A loop tryptophan was the most distinctive residue of the site on the target, a bacterial YdhG-like domain-containing protein. The site also included an alanine-rich helical face and a stretch bearing lysine and aspartate. The binder was a nanobody (VHH). All structures and binding outcomes were in silico predictions from a model, not measurements.

Target sequence: MPAAMREPYATPQVAAAFSAFPDAARERLLAARTLILDVARRTEGVGAIEETLKWGQPSYATPETGSGSPIRLGIPKSDQFDWALFVHCQTELTRRFAAHYPDVFTFESARALLFRADEAIPEDALRHCIAMALTYHLRR

Starting nanobody: QLQLVESGGGLVQAGGSMRLSCAASRNIRYFYMGWHRQAPGKQRELVAKIYFRYITYADSVKGRFTISRDNTKNTVYLQMNSLKVEDTAVYYCAAFEFNKLDWYWGQGTQVTVSS

Residues were numbered sequentially along each chain rather than by an antibody scheme. Every substitution was in the nanobody, and each mutant was compared with the parent sequence, the best design up to that point.

Tyr30Asn+Asn99Glu was predicted to diminish binding. In the parent sequence, Tyr30 of CDR1 lay against target Trp55 and Gln57, and the backbone of Asn99 in CDR3 hydrogen-bonded to target Gln13. The mutant could not be placed reliably, and this pairing alone did not show which substitution was responsible.

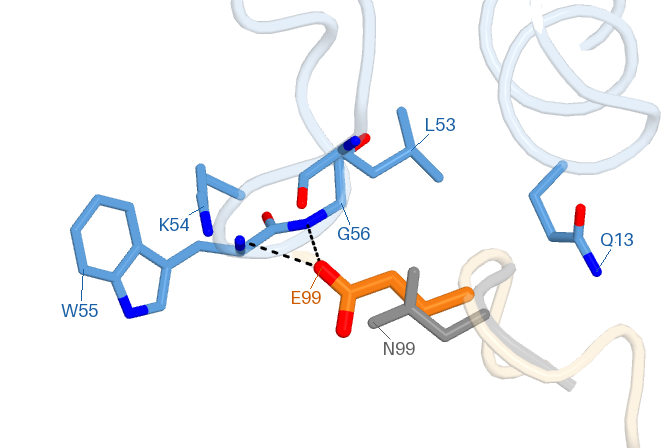
Asn99Glu, with the old side chain gray, the new one orange, and target Gln13 and Leu53 to Gly56 blue. In every panel, a dashed line is a polar contact in that particular model; only those that persist from model to model count as bonds in the text.

Arg29Glu left predicted binding essentially unchanged. This CDR1 arginine had sat near the like charge of target Lys77, with which glutamate formed a salt bridge. The better charge match brought no evident benefit, and the substitution was not kept.

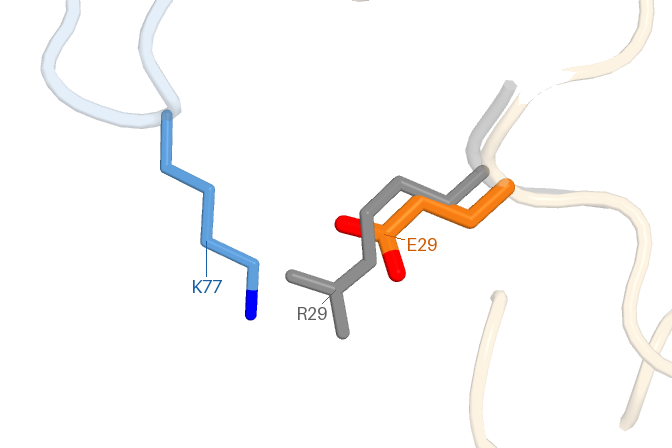
Arg29Glu beside target Lys77.

With Leu101Ser, predicted binding was much weaker. The CDR3 leucine had rested on target Pro12 and Gln13, whereas the mutant had no dependable pose. Serine was probably too small and polar to cover this helical patch.

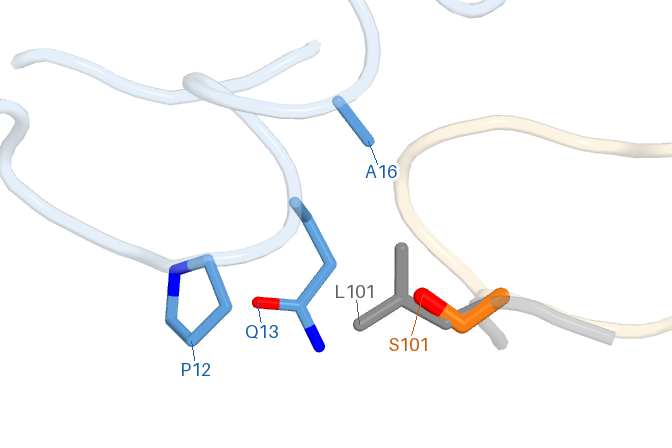
Leu101Ser overlaid on the parent pose, with target Pro12, Gln13 and Ala16.

Arg53Ser was predicted to diminish binding sharply. From CDR2, arginine had hydrogen-bonded to the target backbone at Ser78 and Phe81, lain against Asp79 and formed a salt bridge with Asp82. No reliable complex emerged with serine, which was presumably too short to reach that loop.

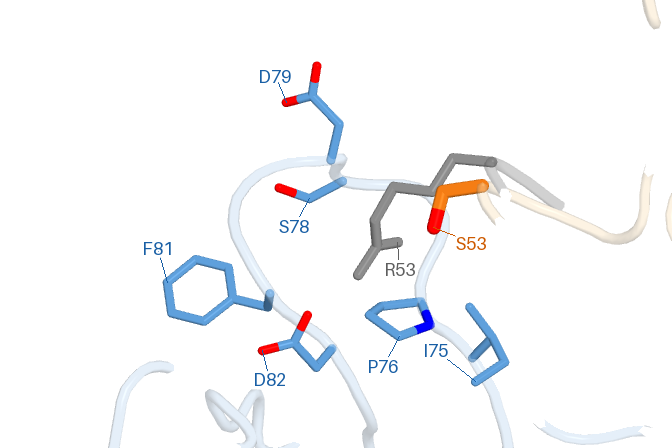
Arg53Ser overlaid on the parent pose, with target Ser78, Asp79, Phe81 and Asp82.

Arg53Met gave far weaker predicted binding and an uncertain placement. Methionine retained much of arginine's length but neither its charge nor its hydrogen-bond donors, suggesting that reach alone did not satisfy the target loop.

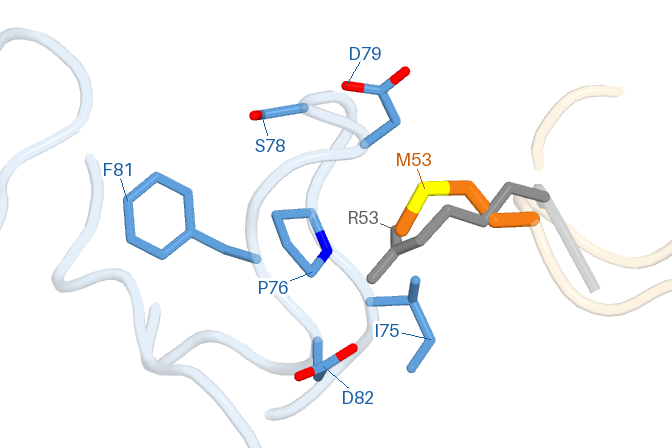
Arg53Met on the parent pose, near target Ser78, Asp79, Phe81 and Asp82.

For Arg53Tyr, predicted binding was much weaker, and no trustworthy pose replaced arginine's network of contacts. Tyrosine could donate a hydrogen bond, but its rigid ring may have held the hydroxyl away from the target backbone. Arg53 stayed.

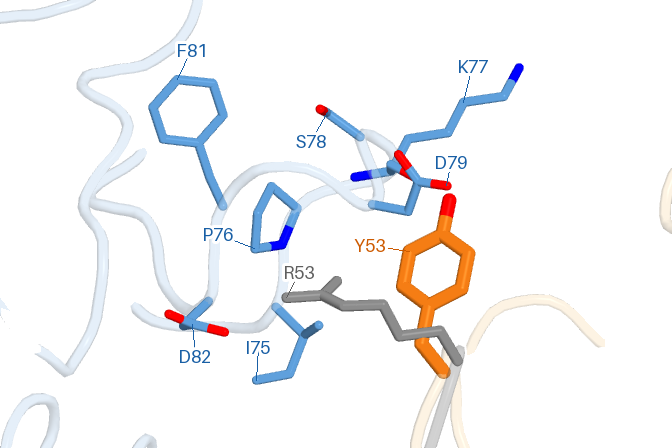
Arg53Tyr on the parent pose, with target Ile75 to Asp79, Phe81 and Asp82.

Asn99Glu alone was predicted to boost binding. In place of the backbone hydrogen bond to target Gln13, glutamate leaned on target Leu53 and hydrogen-bonded to the backbone of Gly56. Its longer side chain plausibly brought an acceptor within reach of the tryptophan loop. Glu99 entered the parent sequence, and the result pointed to Tyr30Asn as the liability in the earlier pair.

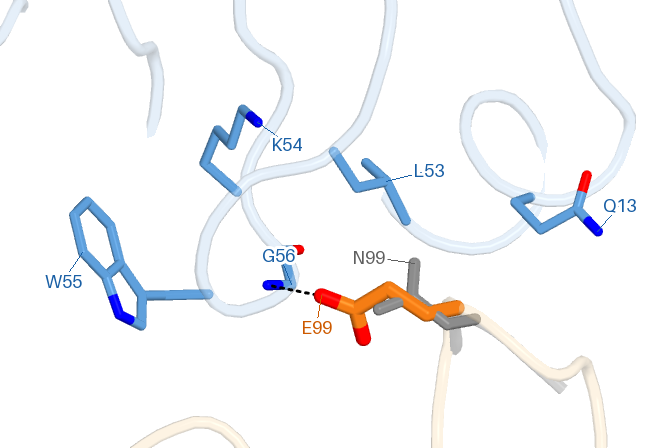
Asn99Glu among target Gln13, Leu53, Trp55 and Gly56.

Arg29Glu, now alongside Glu99, made no appreciable difference to predicted binding. A salt bridge again replaced the meeting of like charges at target Lys77, its value perhaps offset by the cost of drawing charged groups out of water. The parent sequence kept arginine.

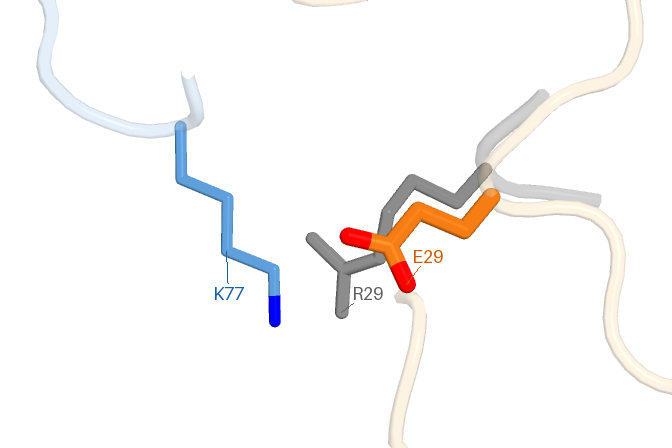
Arg29Glu and target Lys77.

Tyr51Ile+Glu99Ala was predicted to diminish binding greatly. Tyr51 of CDR2 had covered target Ala20 and Phe21, while Glu99 had engaged target Leu53 and Gly56. The mutant, lacking both the aromatic ring and the carboxylate, had no well-defined pose, and the two losses could not be separated.

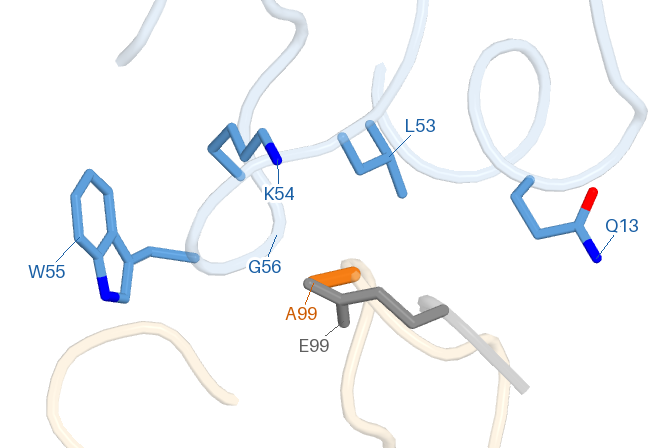
Glu99Ala overlaid on the parent pose, with target Gln13 and Leu53 to Gly56.

With Tyr32Ile, predicted binding was stronger. The CDR1 tyrosine had pressed against target Ala20, which isoleucine only grazed, so the contacts did not explain the gain. A smaller side chain may have eased the fit of its neighbours. Ile32 was carried forward.

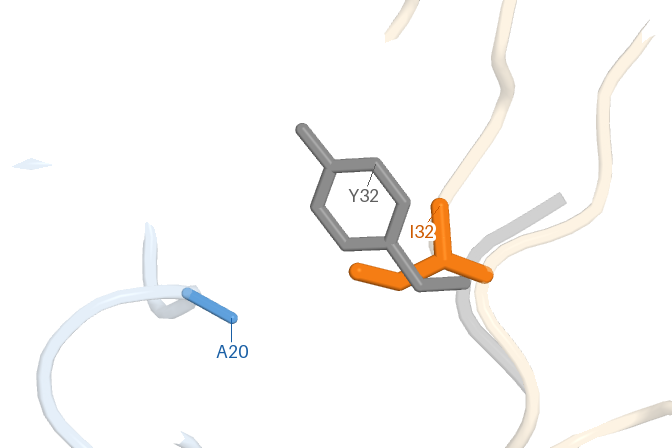
Tyr32Ile next to target Ala20.

Leu101Tyr gave weaker predicted binding. Tyrosine preserved leucine's contacts with target Pro12 and Gln13 and added Ala16, so touching more of the helix did not help. Together with the serine mutant, this suggested a preference for a medium-sized aliphatic side chain, and leucine was retained.

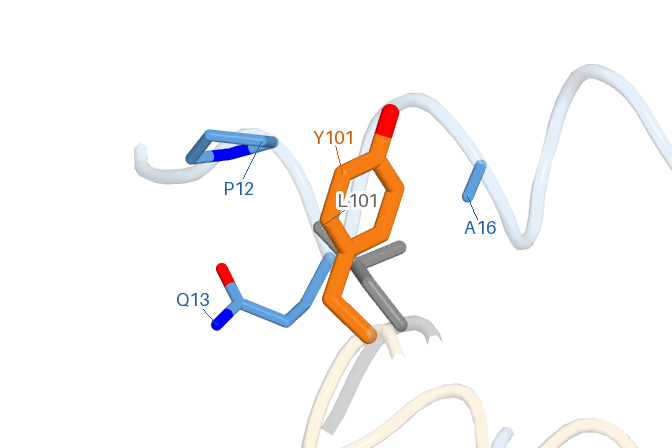
Leu101Tyr with target Pro12, Gln13 and Ala16.

Phe98Thr was predicted to diminish binding severely. The CDR3 phenylalanine had spanned target Ala16, Ala17, Ala20 and Gly56, while the mutant could not be positioned with confidence. Such small target residues offered a shallow surface that probably needed a large hydrophobic partner, a role threonine could not fill.

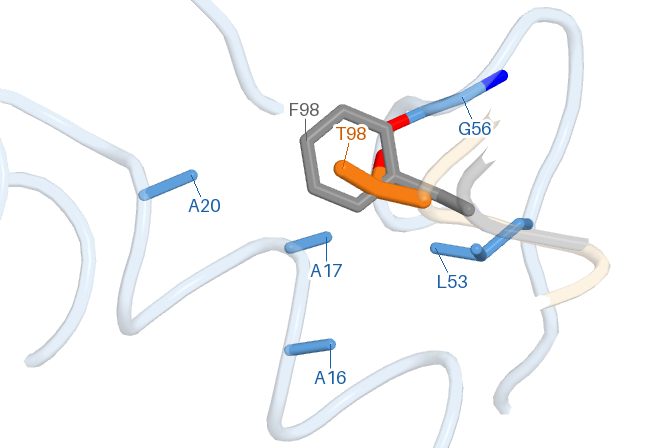
Phe98Thr on the parent pose, with target Ala16, Ala17, Ala20, Leu53 and Gly56.

For Arg29Glu+Asp102Gln, predicted binding was stronger, and both substitutions joined the parent sequence. Glu29 turned the like-charge approach to target Lys77 into a salt bridge. Position 102 in CDR3 made no persistent target contact before or after, and binder Phe98 lost its contact with target Gly56. Arg29Glu had been neutral in earlier backgrounds, hinting at an indirect contribution from Asp102Gln, but neither was tested alone in this one, so the gain belonged to the pair.

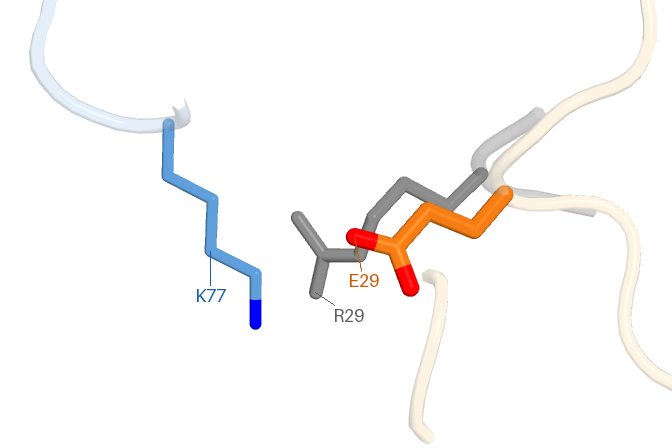
Arg29Glu shown with target Lys77.

Tyr30Asp made predicted binding far weaker. The tyrosine had lain on target Trp55 and Gln57, and no reliable pose was found without it. As with asparagine, a short polar side chain was probably a poor replacement for a ring against the broad face of tryptophan.

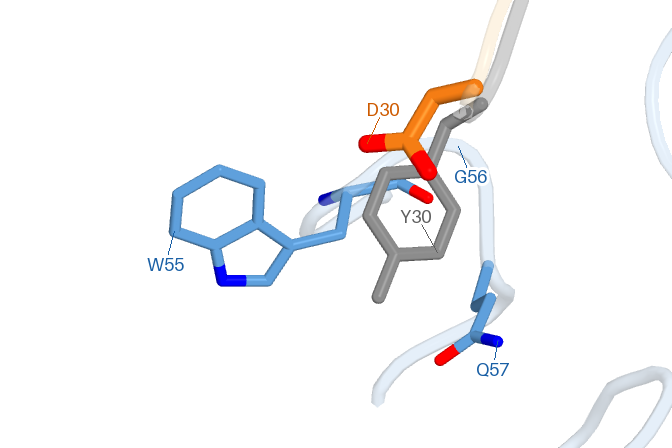
Tyr30Asp near target Trp55, Gly56 and Gln57.

Phe52Leu+Ile55Thr, both in CDR2, left predicted binding about level and was not adopted. Leucine maintained phenylalanine's contact with target Ile75, and binder position 55 had no lasting target contact with either side chain. Binder Arg53 lost its salt bridge to target Asp82, suggesting that this ion pair was not indispensable.

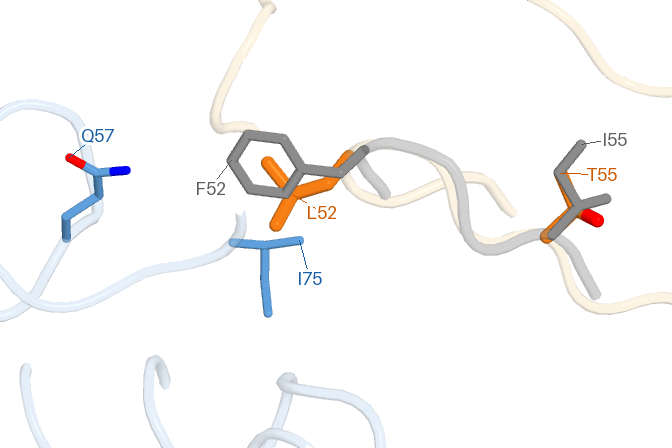
Phe52Leu+Ile55Thr with target Gln57 and Ile75.

Arg53His+Phe98Ile was predicted to diminish binding. Histidine kept the contact with target Asp79 and the hydrogen bond to the Phe81 backbone, but not the Asp82 salt bridge. Isoleucine reached target Ala16 and Ala17 but no longer Ala20. Elsewhere, binder Tyr54 gained hydrogen bonds to the side chain and backbone of target Asp82, and binder Tyr30 lost touch with target Gln57. Each replacement seemed to preserve part of the original role, though the decline could not be assigned to either.

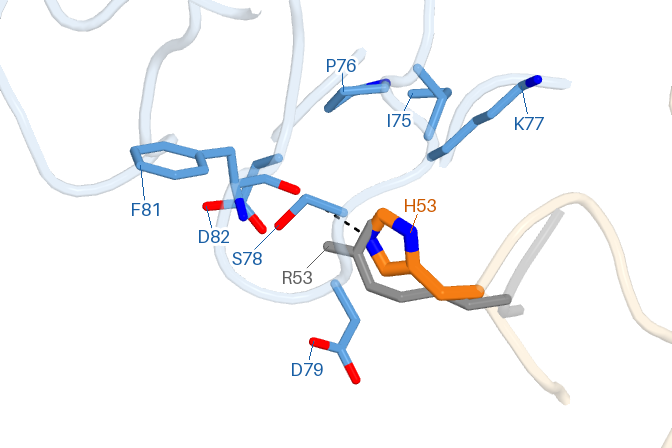
Arg53His with target Ile75 to Asp79, Phe81 and Asp82.

With Phe52Gln+Phe98Val, predicted binding was much weaker. Phe52 had contacted target Ile75, and Phe98 the target's helical alanines, whereas the mutant's placement was uncertain. Making one side chain polar and shrinking the other probably removed too much hydrophobic surface, in unknown shares.

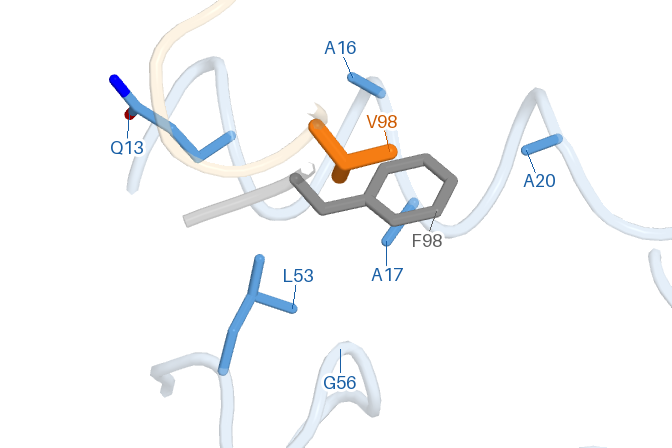
Phe98Val near target Ala16, Ala17, Ala20 and Leu53.

The best design overall carried Arg29Glu+Tyr32Ile+Asn99Glu+Asp102Gln. Its predicted binding was far stronger than that of the starting nanobody, and its interface was modelled with confidence.

Final nanobody: QLQLVESGGGLVQAGGSMRLSCAASRNIEYFIMGWHRQAPGKQRELVAKIYFRYITYADSVKGRFTISRDNTKNTVYLQMNSLKVEDTAVYYCAAFEFEKLQWYWGQGTQVTVSS

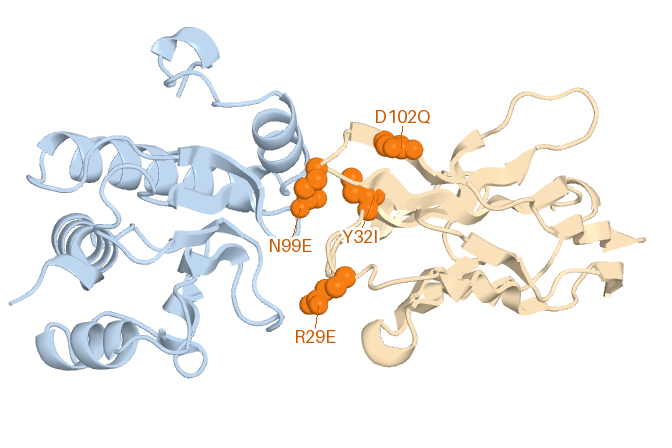
The final complex, with the target pale blue, the nanobody pale orange and the side chains that differ from the start as orange spheres.

The predictions favored a binder that covered the target's nonpolar patches with fitting side chains: an aromatic ring at position 30 against target Trp55, a large hydrophobe such as phenylalanine at 98 across target Ala16, Ala17 and Ala20, and leucine at 101 on target Pro12 and Gln13. Binder Tyr51, Phe52 and Tyr54 extended this cover to target Ala20, Ile75 and Pro22, respectively, although none was varied alone. Leucine appeared acceptable at binder position 52, and isoleucine was preferred to tyrosine at 32.

They also favored polar side chains able to reach the target's loop backbones, with binder Arg53 bonding to target Phe81, and binder Glu99 to target Trp55 and Gly56 in the final model. Glu29 opposite target Lys77 was favored only in the mutant that also carried Gln102. The choices to avoid in the binder were short polar residues at 30, 98 and 101, tyrosine at 101, and serine, methionine or tyrosine at 53.